# Designing a minibinder for a Lentzea acyl carrier protein

The target was an acyl carrier protein from Lentzea.

Target sequence: MTTVPPPASDTVLAAVSESLLELLGLTELHPETELVDSGVLSSLAMVGLIAKLERRFDIRIGKDDLELTNFRTPLAITRLVSAKTAATSAG

Starting binder: SEELEEIIKEAIKAHVKLFREKGKSKEEFIKELEKDYEEYKDEPEELKEYKDDMKEWAEEIWDEVEEEEEEEAN

Predicted starting complex, target first:
């Protein structure tokens, strides 16, 4: 069985963005949209997002990852997911 | 469950600190938390069971952060 690793940013960003659109009830989201200071990504949304991402990418997001700088934008979330995916493969 | 509870509490704590930095009140934070429930019509069923708990935790965490900041000031 041969699996192709996902491309680092575009595929992950698309999946992250899809999860955000679904949770927030939006139709469009820019990769640099401010989510935290705007109030869009609240405590509840963040928890729901984490559950979706853990399932979709087969990763683990723990309490140490919950620094708001990691969740500021779809790009920031994408970097967190990519780092977790790489760490799971290495470990 | 224990892991989800920890995640919820940590997310709340981070947002409490943000609200306090912006000069917002405990009441304002709780009001925004309740508004979140209204905006997430397709929220995971697991989170629905924590709605009352999240409000209670938010009140406790706010008081904890406030006390921590008082101790730092002293």
């Amino acid at each position: 069985m041969t699996t192709v690793p996902p491309p680092a940013s575009d595929t992950v960003l698309a999946a992250v963005s899809e999860s955000l659109l679904e949770l927030l009830g939006l139709t469009e989201l820019h990769p640099e949209t401010e989510l935290v200071d705007s109030g869009v990504l609240s405590s509840l949304a963040m928890v729901g997002l984490i559950a979706k991402l853990e399932r979709r990418f087969d990763i683990r997001i723990g309490k140490d990852d919950l620094e708001l700088t990691n969740f500021r934008t779809p790009l920031a979330i994408t970097r967190l997911v990519s780092a977790k995916t790489a760490a799971t493969s290495a470990g | 469950s224990e892991e989800l509870e920890e995640i919820i509490k940590e997310a709340i704590k981070a947002h409490v600190k943000l609200f306090r930095e912006k000069g917002k009140s405990k009441e304002e934070f709780i009001k925004e938390l309740e508004k979140d429930y209204e905006e997430y019509k397709d929220e995971p069923e697991e989170l629905k069971e924590y709605k009352d708990d999240m409000k209670e935790w938010a009140e406790e965490i706010w008081d904890e952060v406030e006390e921590e900041e008082e101790e730092e000031a002293n």

Nothing here was measured in a lab: the structures and every change in binding were computed predictions.

1. The first round made four swaps in the starting binder, E3->D, I7->N, I8->R and D36->M, and gave a far poorer predicted binder. Originally, I7 and I8 had rested on the target's V47, I50, G62 and L66, while E3 formed a salt bridge with target R60 and D36 hydrogen-bonded to target S42. The variant could not be placed reliably, so its contacts were unknown, though polar side chains probably suited that greasy patch badly. The starting design remained the template, the base for further swaps.

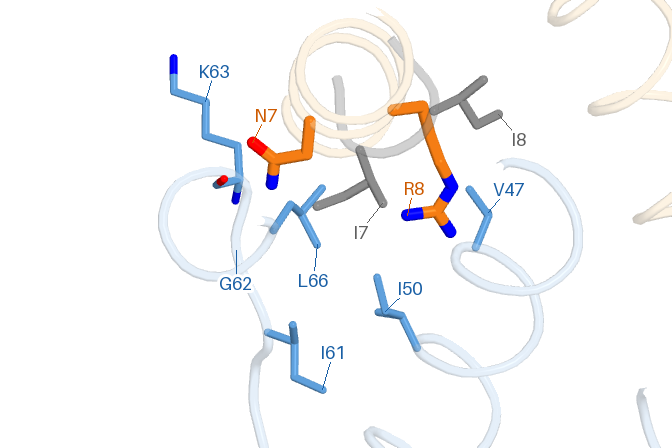
I7->N and I8->R laid onto the earlier pose, with old side chains in gray, new ones in orange and target residues, including V47, I50 and L66, in blue. Here and below, any dashes link polar atoms that lie close in one sampled model; a bond that most other predictions lack is treated as absent in the text.

2. Combining E10->G, H15->F, Y40->W and E60->D produced a better predicted binder. F15 gave up histidine's hydrogen bonds to target L41 and S43 but extended its packing to target L68. W40 lay against the target's L44, A45 and G48, where tyrosine had touched L23 and L44. G10 shed most of glutamate's contact, and position 60 stayed off the interface. The more hydrophobic rings may have helped, but no swap was isolated. All four entered the template.

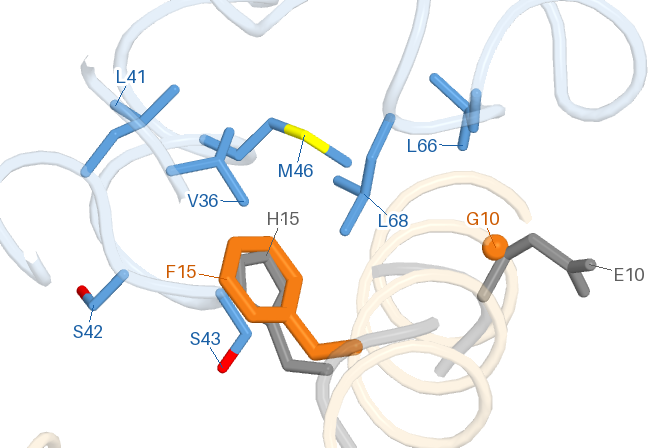
H15->F and E10->G with target L41, S42, S43, M46, L66 and L68.

3. With I7->D, L18->H, D36->W and W40->V, the design became a much poorer predicted binder. D7 replaced isoleucine's hydrophobic packing with a negative charge near the target's E54, a likely source of repulsion. V40 kept only target L44 from the tryptophan's neighbours, and W36 still bonded to target S42. New links from binder H18 and K22 to target D37 did not rescue the set, which was dropped.

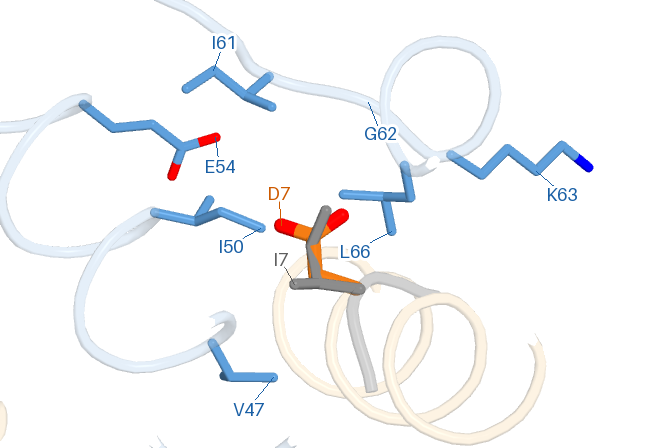
I7->D beside target V47, I50, E54 and L66.

4. D36->N, tried alone, left predicted binding about the same. Aspartate had hydrogen-bonded to target S42 and the backbone of target L44, whereas asparagine simply leaned on S42. Those bonds therefore seemed dispensable at this stage. The template kept D36.

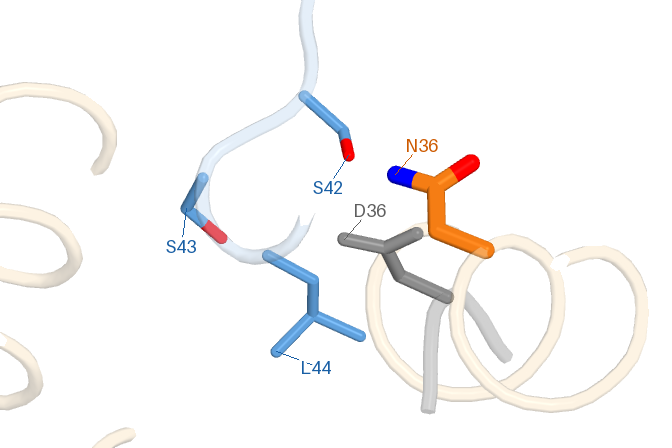
D36->N next to target S42, S43 and L44.

5. The single swap L47->K made neither a better nor a poorer predicted binder. Leucine, in the binder's third helix, had only grazed target V47, and lysine found no lasting partner. With so little contact, the position apparently had room for a charge. L47 stayed.

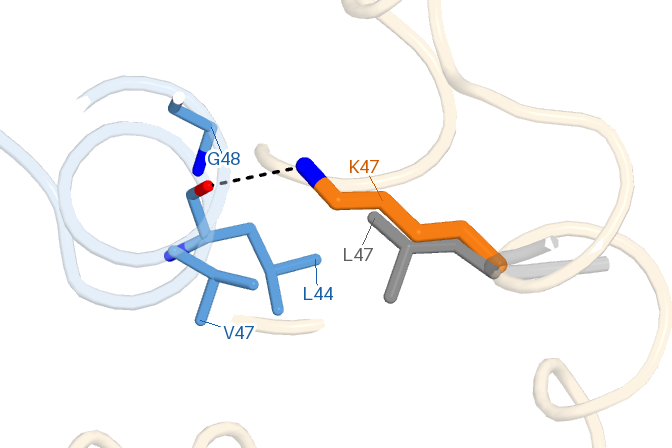
L47->K near target L44, V47 and G48.

6. P44->M, in the loop between the binder's second and third helices, yielded a far better predicted binder. Proline had made no consistent contact, but methionine reached the target's V47 and G48. Its long, flexible, nonpolar side chain plausibly fitted the space that a glycine leaves on a helix surface. Binder A11 and D36 also gained contacts with target S43, so removing the rigid proline may have let the interface settle. M44 joined the template.

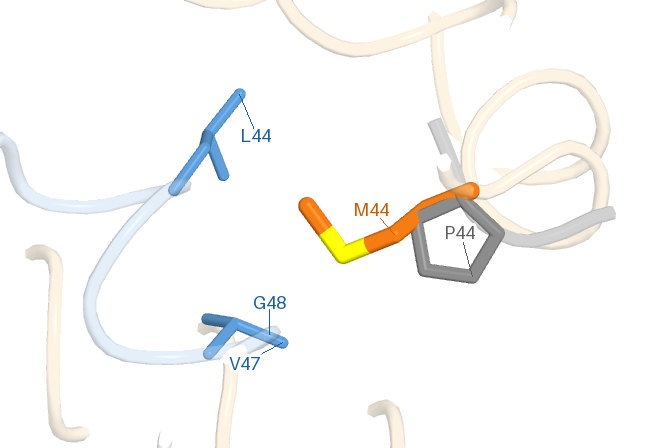
P44->M with target L44, V47 and G48.

7. Next came G10->W, A11->N, D36->L and M44->Y, which together made a far poorer predicted binder. W10 spread over target M46, L66, E67, L68 and F71, N11 bonded to target S43, and Y44 added target A51. However, L36 could not make aspartate's hydrogen bonds, and binder F15 lost target L41 and L68. The added bulk may have displaced useful packing. None of the swaps was kept.

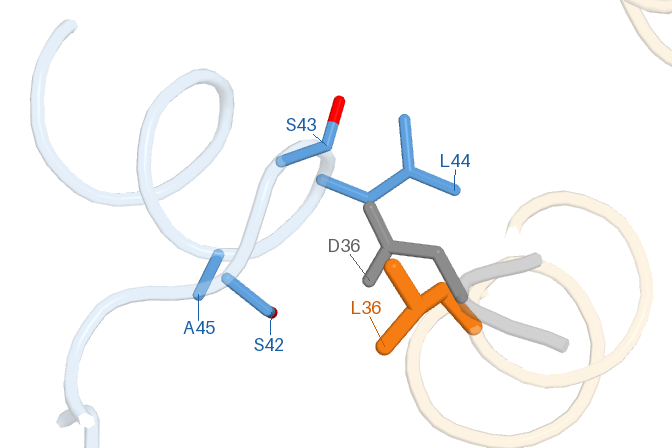
D36->L facing target S42, S43, L44 and A45.

8. The pair L18->Y and E32->Y gave a better predicted binder. In the first helix, Y18 kept leucine's contact with target L68, added target V36 and hydrogen-bonded to target D37. In the second, Y32 bonded to the backbone of target S43, where glutamate had had no regular partner. Tyrosine offers a ring for packing and a hydroxyl at long reach, which probably suited these mixed surfaces. Binder W40 also picked up target L24 and a bond to S42. Both swaps were carried forward.

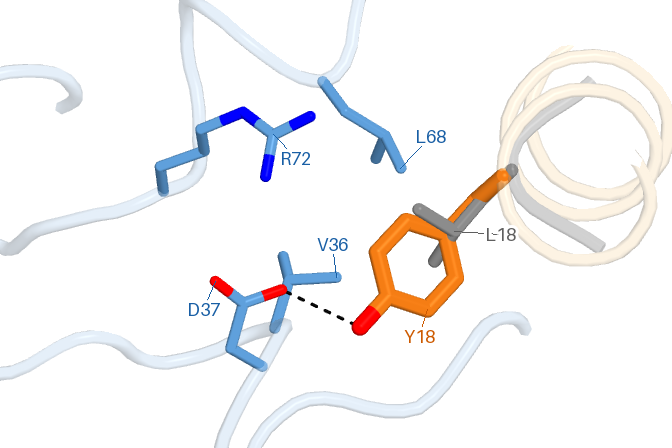
L18->Y among target V36, D37, L68 and R72.

9. Restoring two original residues, with G10->E and W40->Y, resulted in a poorer predicted binder. E10 again lay against target K63 and L66. Y40 retained much of the tryptophan's packing but lacked the contact with target L24 and the bond to target S42, and binder M44 slipped off target G48. The larger ring may have filled this site better, although E10 could also have been responsible. The template was unchanged.

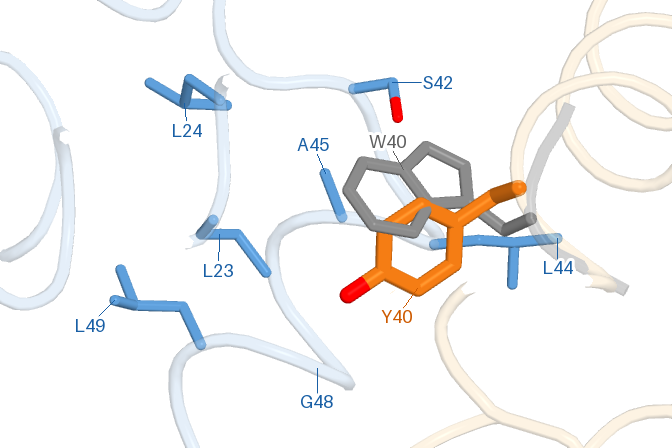
W40->Y with target L23, L24, S42, L44, A45 and G48.

10. A round of A11->L, F15->S, Y18->I and D36->H led to a much poorer predicted binder. No trustworthy model of the complex emerged. The swaps removed both rings that had covered target V36 and L68, replaced the aspartate bonded to target S42, S43 and L44, and enlarged an alanine that already brushed the target. Any of these could have mattered, and all were discarded.

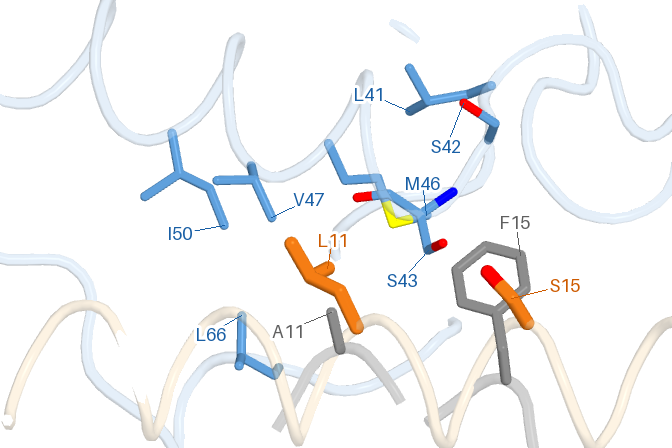
F15->S and A11->L near target S42, S43, M46, V47 and L66.

11. After F15->Y and D36->S, the design was a poorer predicted binder. Y15 kept phenylalanine's neighbours, adding target M46 and a bond to the backbone of target L41. S36 held on to target S42 and L44 but lost the bonds to S43. That loss, or the cost of burying tyrosine's hydroxyl, may have outweighed the gains; the contacts did not settle it. F15 and D36 remained.

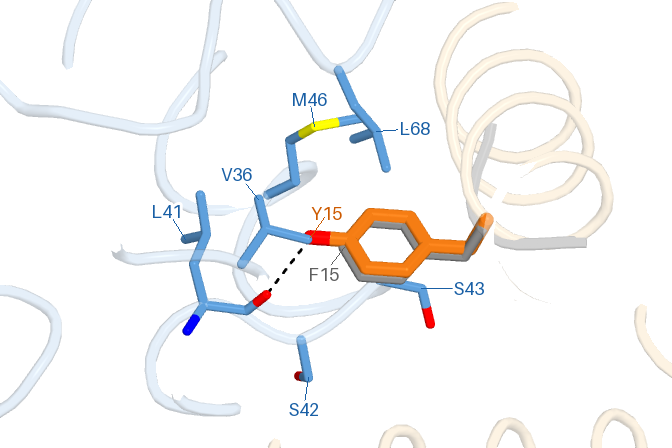
F15->Y with target V36, L41, S42, S43, M46 and L68.

12. G10->R and A14->V, both in the first helix, made for a poorer predicted binder. Where glycine had hardly met the target, arginine bonded to the backbone of its K63 and L66, and valine added target L66 to alanine's contact with L68. Meanwhile binder F15 lost target L68, as in round 7, suggesting that bigger side chains here crowded it away. Neither swap was adopted.

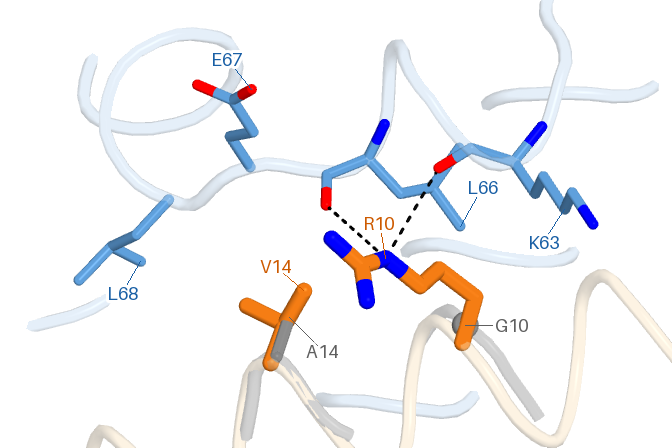
A14->V and G10->R against target K63, L66, E67 and L68.

13. Predicted binding barely moved with I7->V and M54->L. V7 still covered target V47 and I50, though no longer G62, and L54 lost methionine's contact with target L44. Both missing contacts seemed to be minor ones. The template kept I7 and M54.

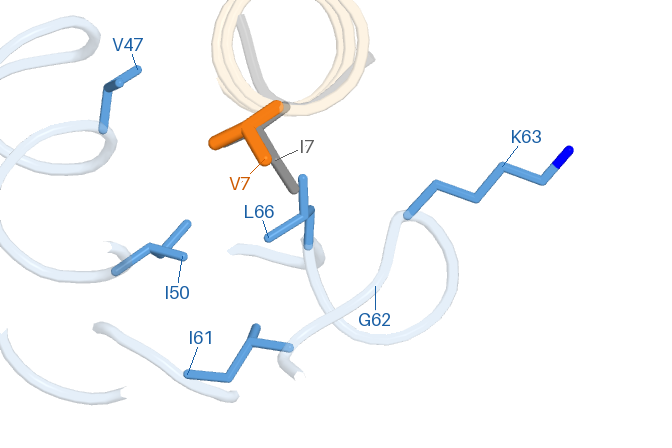
I7->V beside target V47, I50 and G62.

14. Pairing F15->S with L33->Y produced a poorer predicted binder. Phenylalanine had nestled among the target's V36, S42, S43 and L68, while serine only skimmed S43. Y33 added target S43 to leucine's contact with L44, but binder D36 lost a bond to that serine. Losing the F15 ring was a likely cause, and the pair was set aside.

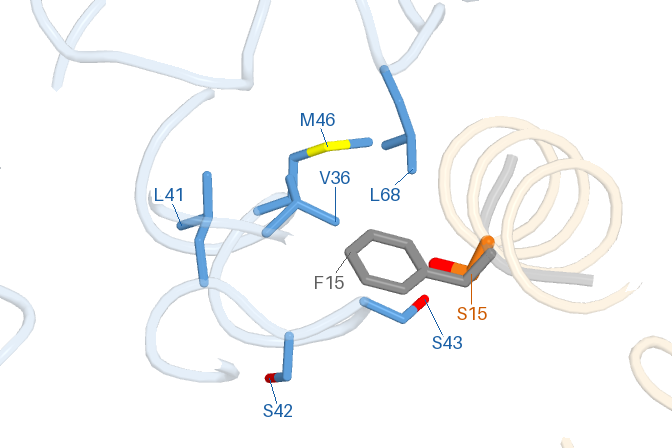
F15->S amid target V36, S42, S43 and L68.

15. The swaps I7->A, A11->N, Y32->F and M54->D gave a far poorer predicted binder. Its placement was too uncertain to read contacts from. Chemically, A7 offered little to cover target V47 and I50, F32 lacked the hydroxyl for bonding to target S43, and D54 put a charge where methionine had met target L44. N11 may also have been cramped. The template stood.

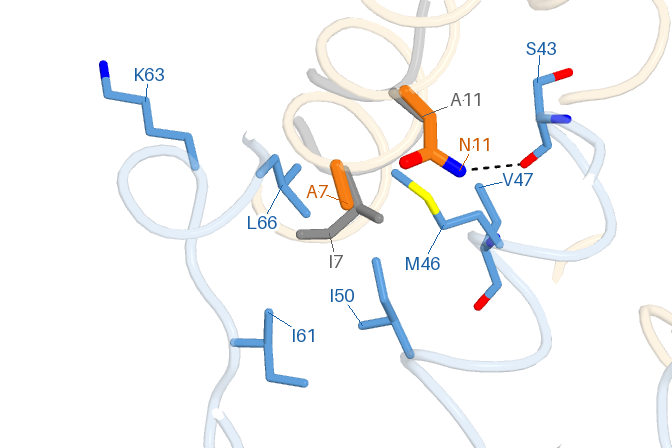
A11->N and I7->A with target S43, M46, V47 and I50.

16. M44->T plus L47->R turned the template into a much poorer predicted binder. Methionine had touched target G48, and leucine by now rested on target L44; neither replacement held a contact. Binder W40 also came away from target L23, L24 and S42. Given round 6, losing methionine probably mattered, though a charge at binder position 47 may have cost more than in round 5. Both swaps were rejected.

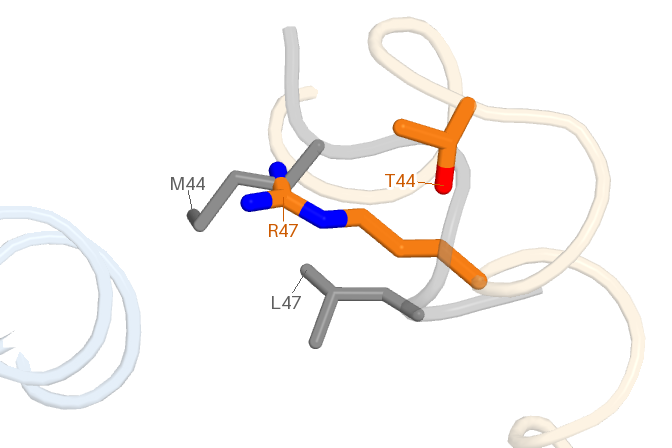
M44->T and L47->R, with the old binder laid onto the new pose.

17. On its own, I7->T gave a roughly equal predicted binder. Like valine, threonine kept target V47 and I50 and let go of G62. All three side chains branch close to the backbone, so that shape may have been enough even with a hydroxyl attached. I7 was retained.

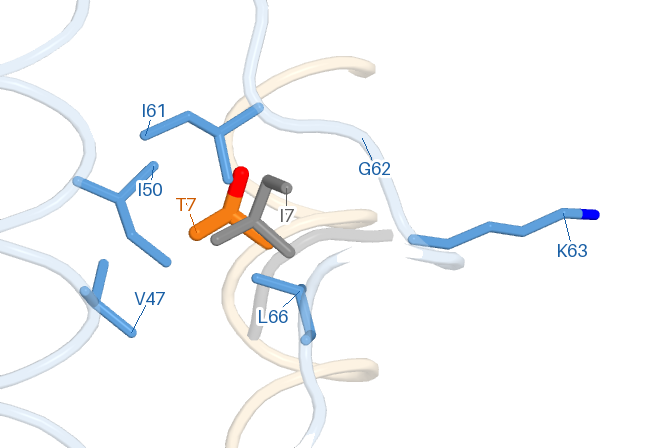
I7->T near target V47, I50 and G62.

18. Y32->D with D36->E was a poorer predicted binder. D32 lost tyrosine's bond to the backbone of target S43, while E36 preserved most of aspartate's bonding. Binder W40 lost target L24 and S42, and binder L47 left target L44. The missing tyrosine or the longer acid may have unsettled the nearby packing. Neither was kept.

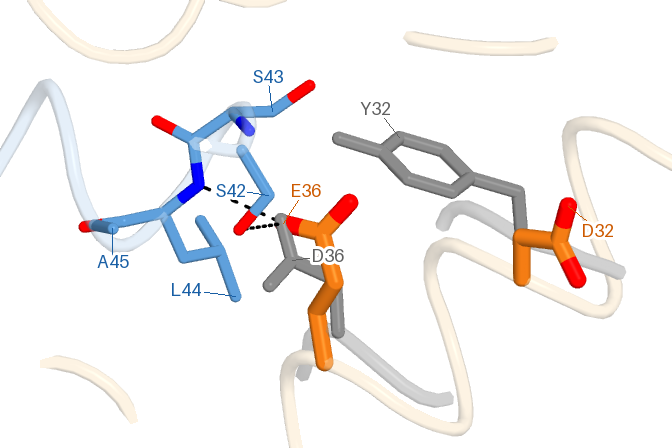
D36->E and Y32->D facing target S42, S43, L44 and A45.

19. Y37->E, in the second helix, made a poorer predicted binder. Tyrosine had only brushed target L44; glutamate lay against it, and binder L33 lost its own contact there. Trading a hydrophobic neighbour for a charged one probably suited the target's leucine badly. Y37 stayed.

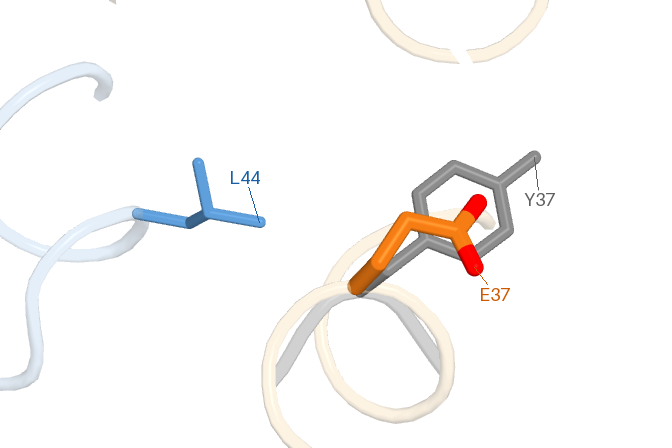
Y37->E beside target L44.

The best design was the template from round 8, a far better predicted binder than the start, with a confidently modelled interface. It carried E10->G, H15->F, L18->Y, E32->Y, Y40->W, P44->M and E60->D.

Final binder: SEELEEIIKGAIKAFVKYFREKGKSKEEFIKYLEKDYEEWKDEMEELKEYKDDMKEWAEDIWDEVEEEEEEEAN

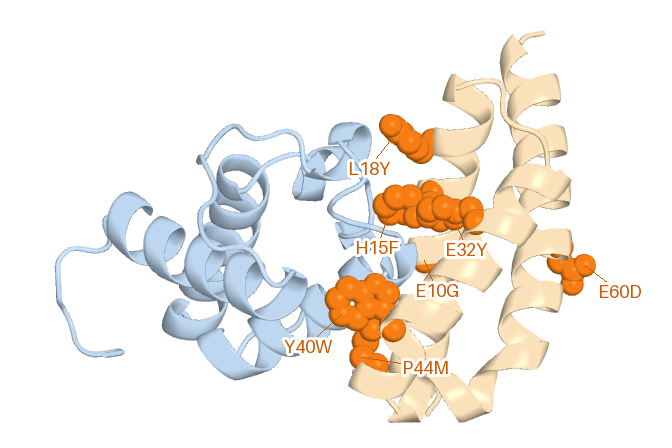
The final complex, with the target in pale blue, the binder in pale orange and side chains changed from the start as orange spheres.

For this target, the predictions favored hydrophobic cover around a small polar centre. On the binder's first helix, that meant F15 and Y18 over target V36 and L68, with a hydroxyl reaching target D37. It also meant I8 on target V47, and a branched residue at position 7 on target V47 and I50, where isoleucine, valine and threonine served similarly. Around the target's L44, the favored design placed L33, L47 and a large ring, W40, with a flexible nonpolar M44 on nearby target G48. That methionine was the one large gain traced to a single swap. In the centre, binder Y32 and D36 supplied hydrogen bonds to the target's S42 to L44 stretch, although asparagine was tolerated at 36 in an earlier template.

The predictions disfavored an acid at binder position 37. Judging only from combined swaps, they also disfavored an acid at 7, larger residues at 10, 11 and 14, and smaller ones at 15, 32, 40 and 44. Extra contacts alone were a poor guide: several variants gained them, disturbed the existing packing and were poorer predicted binders.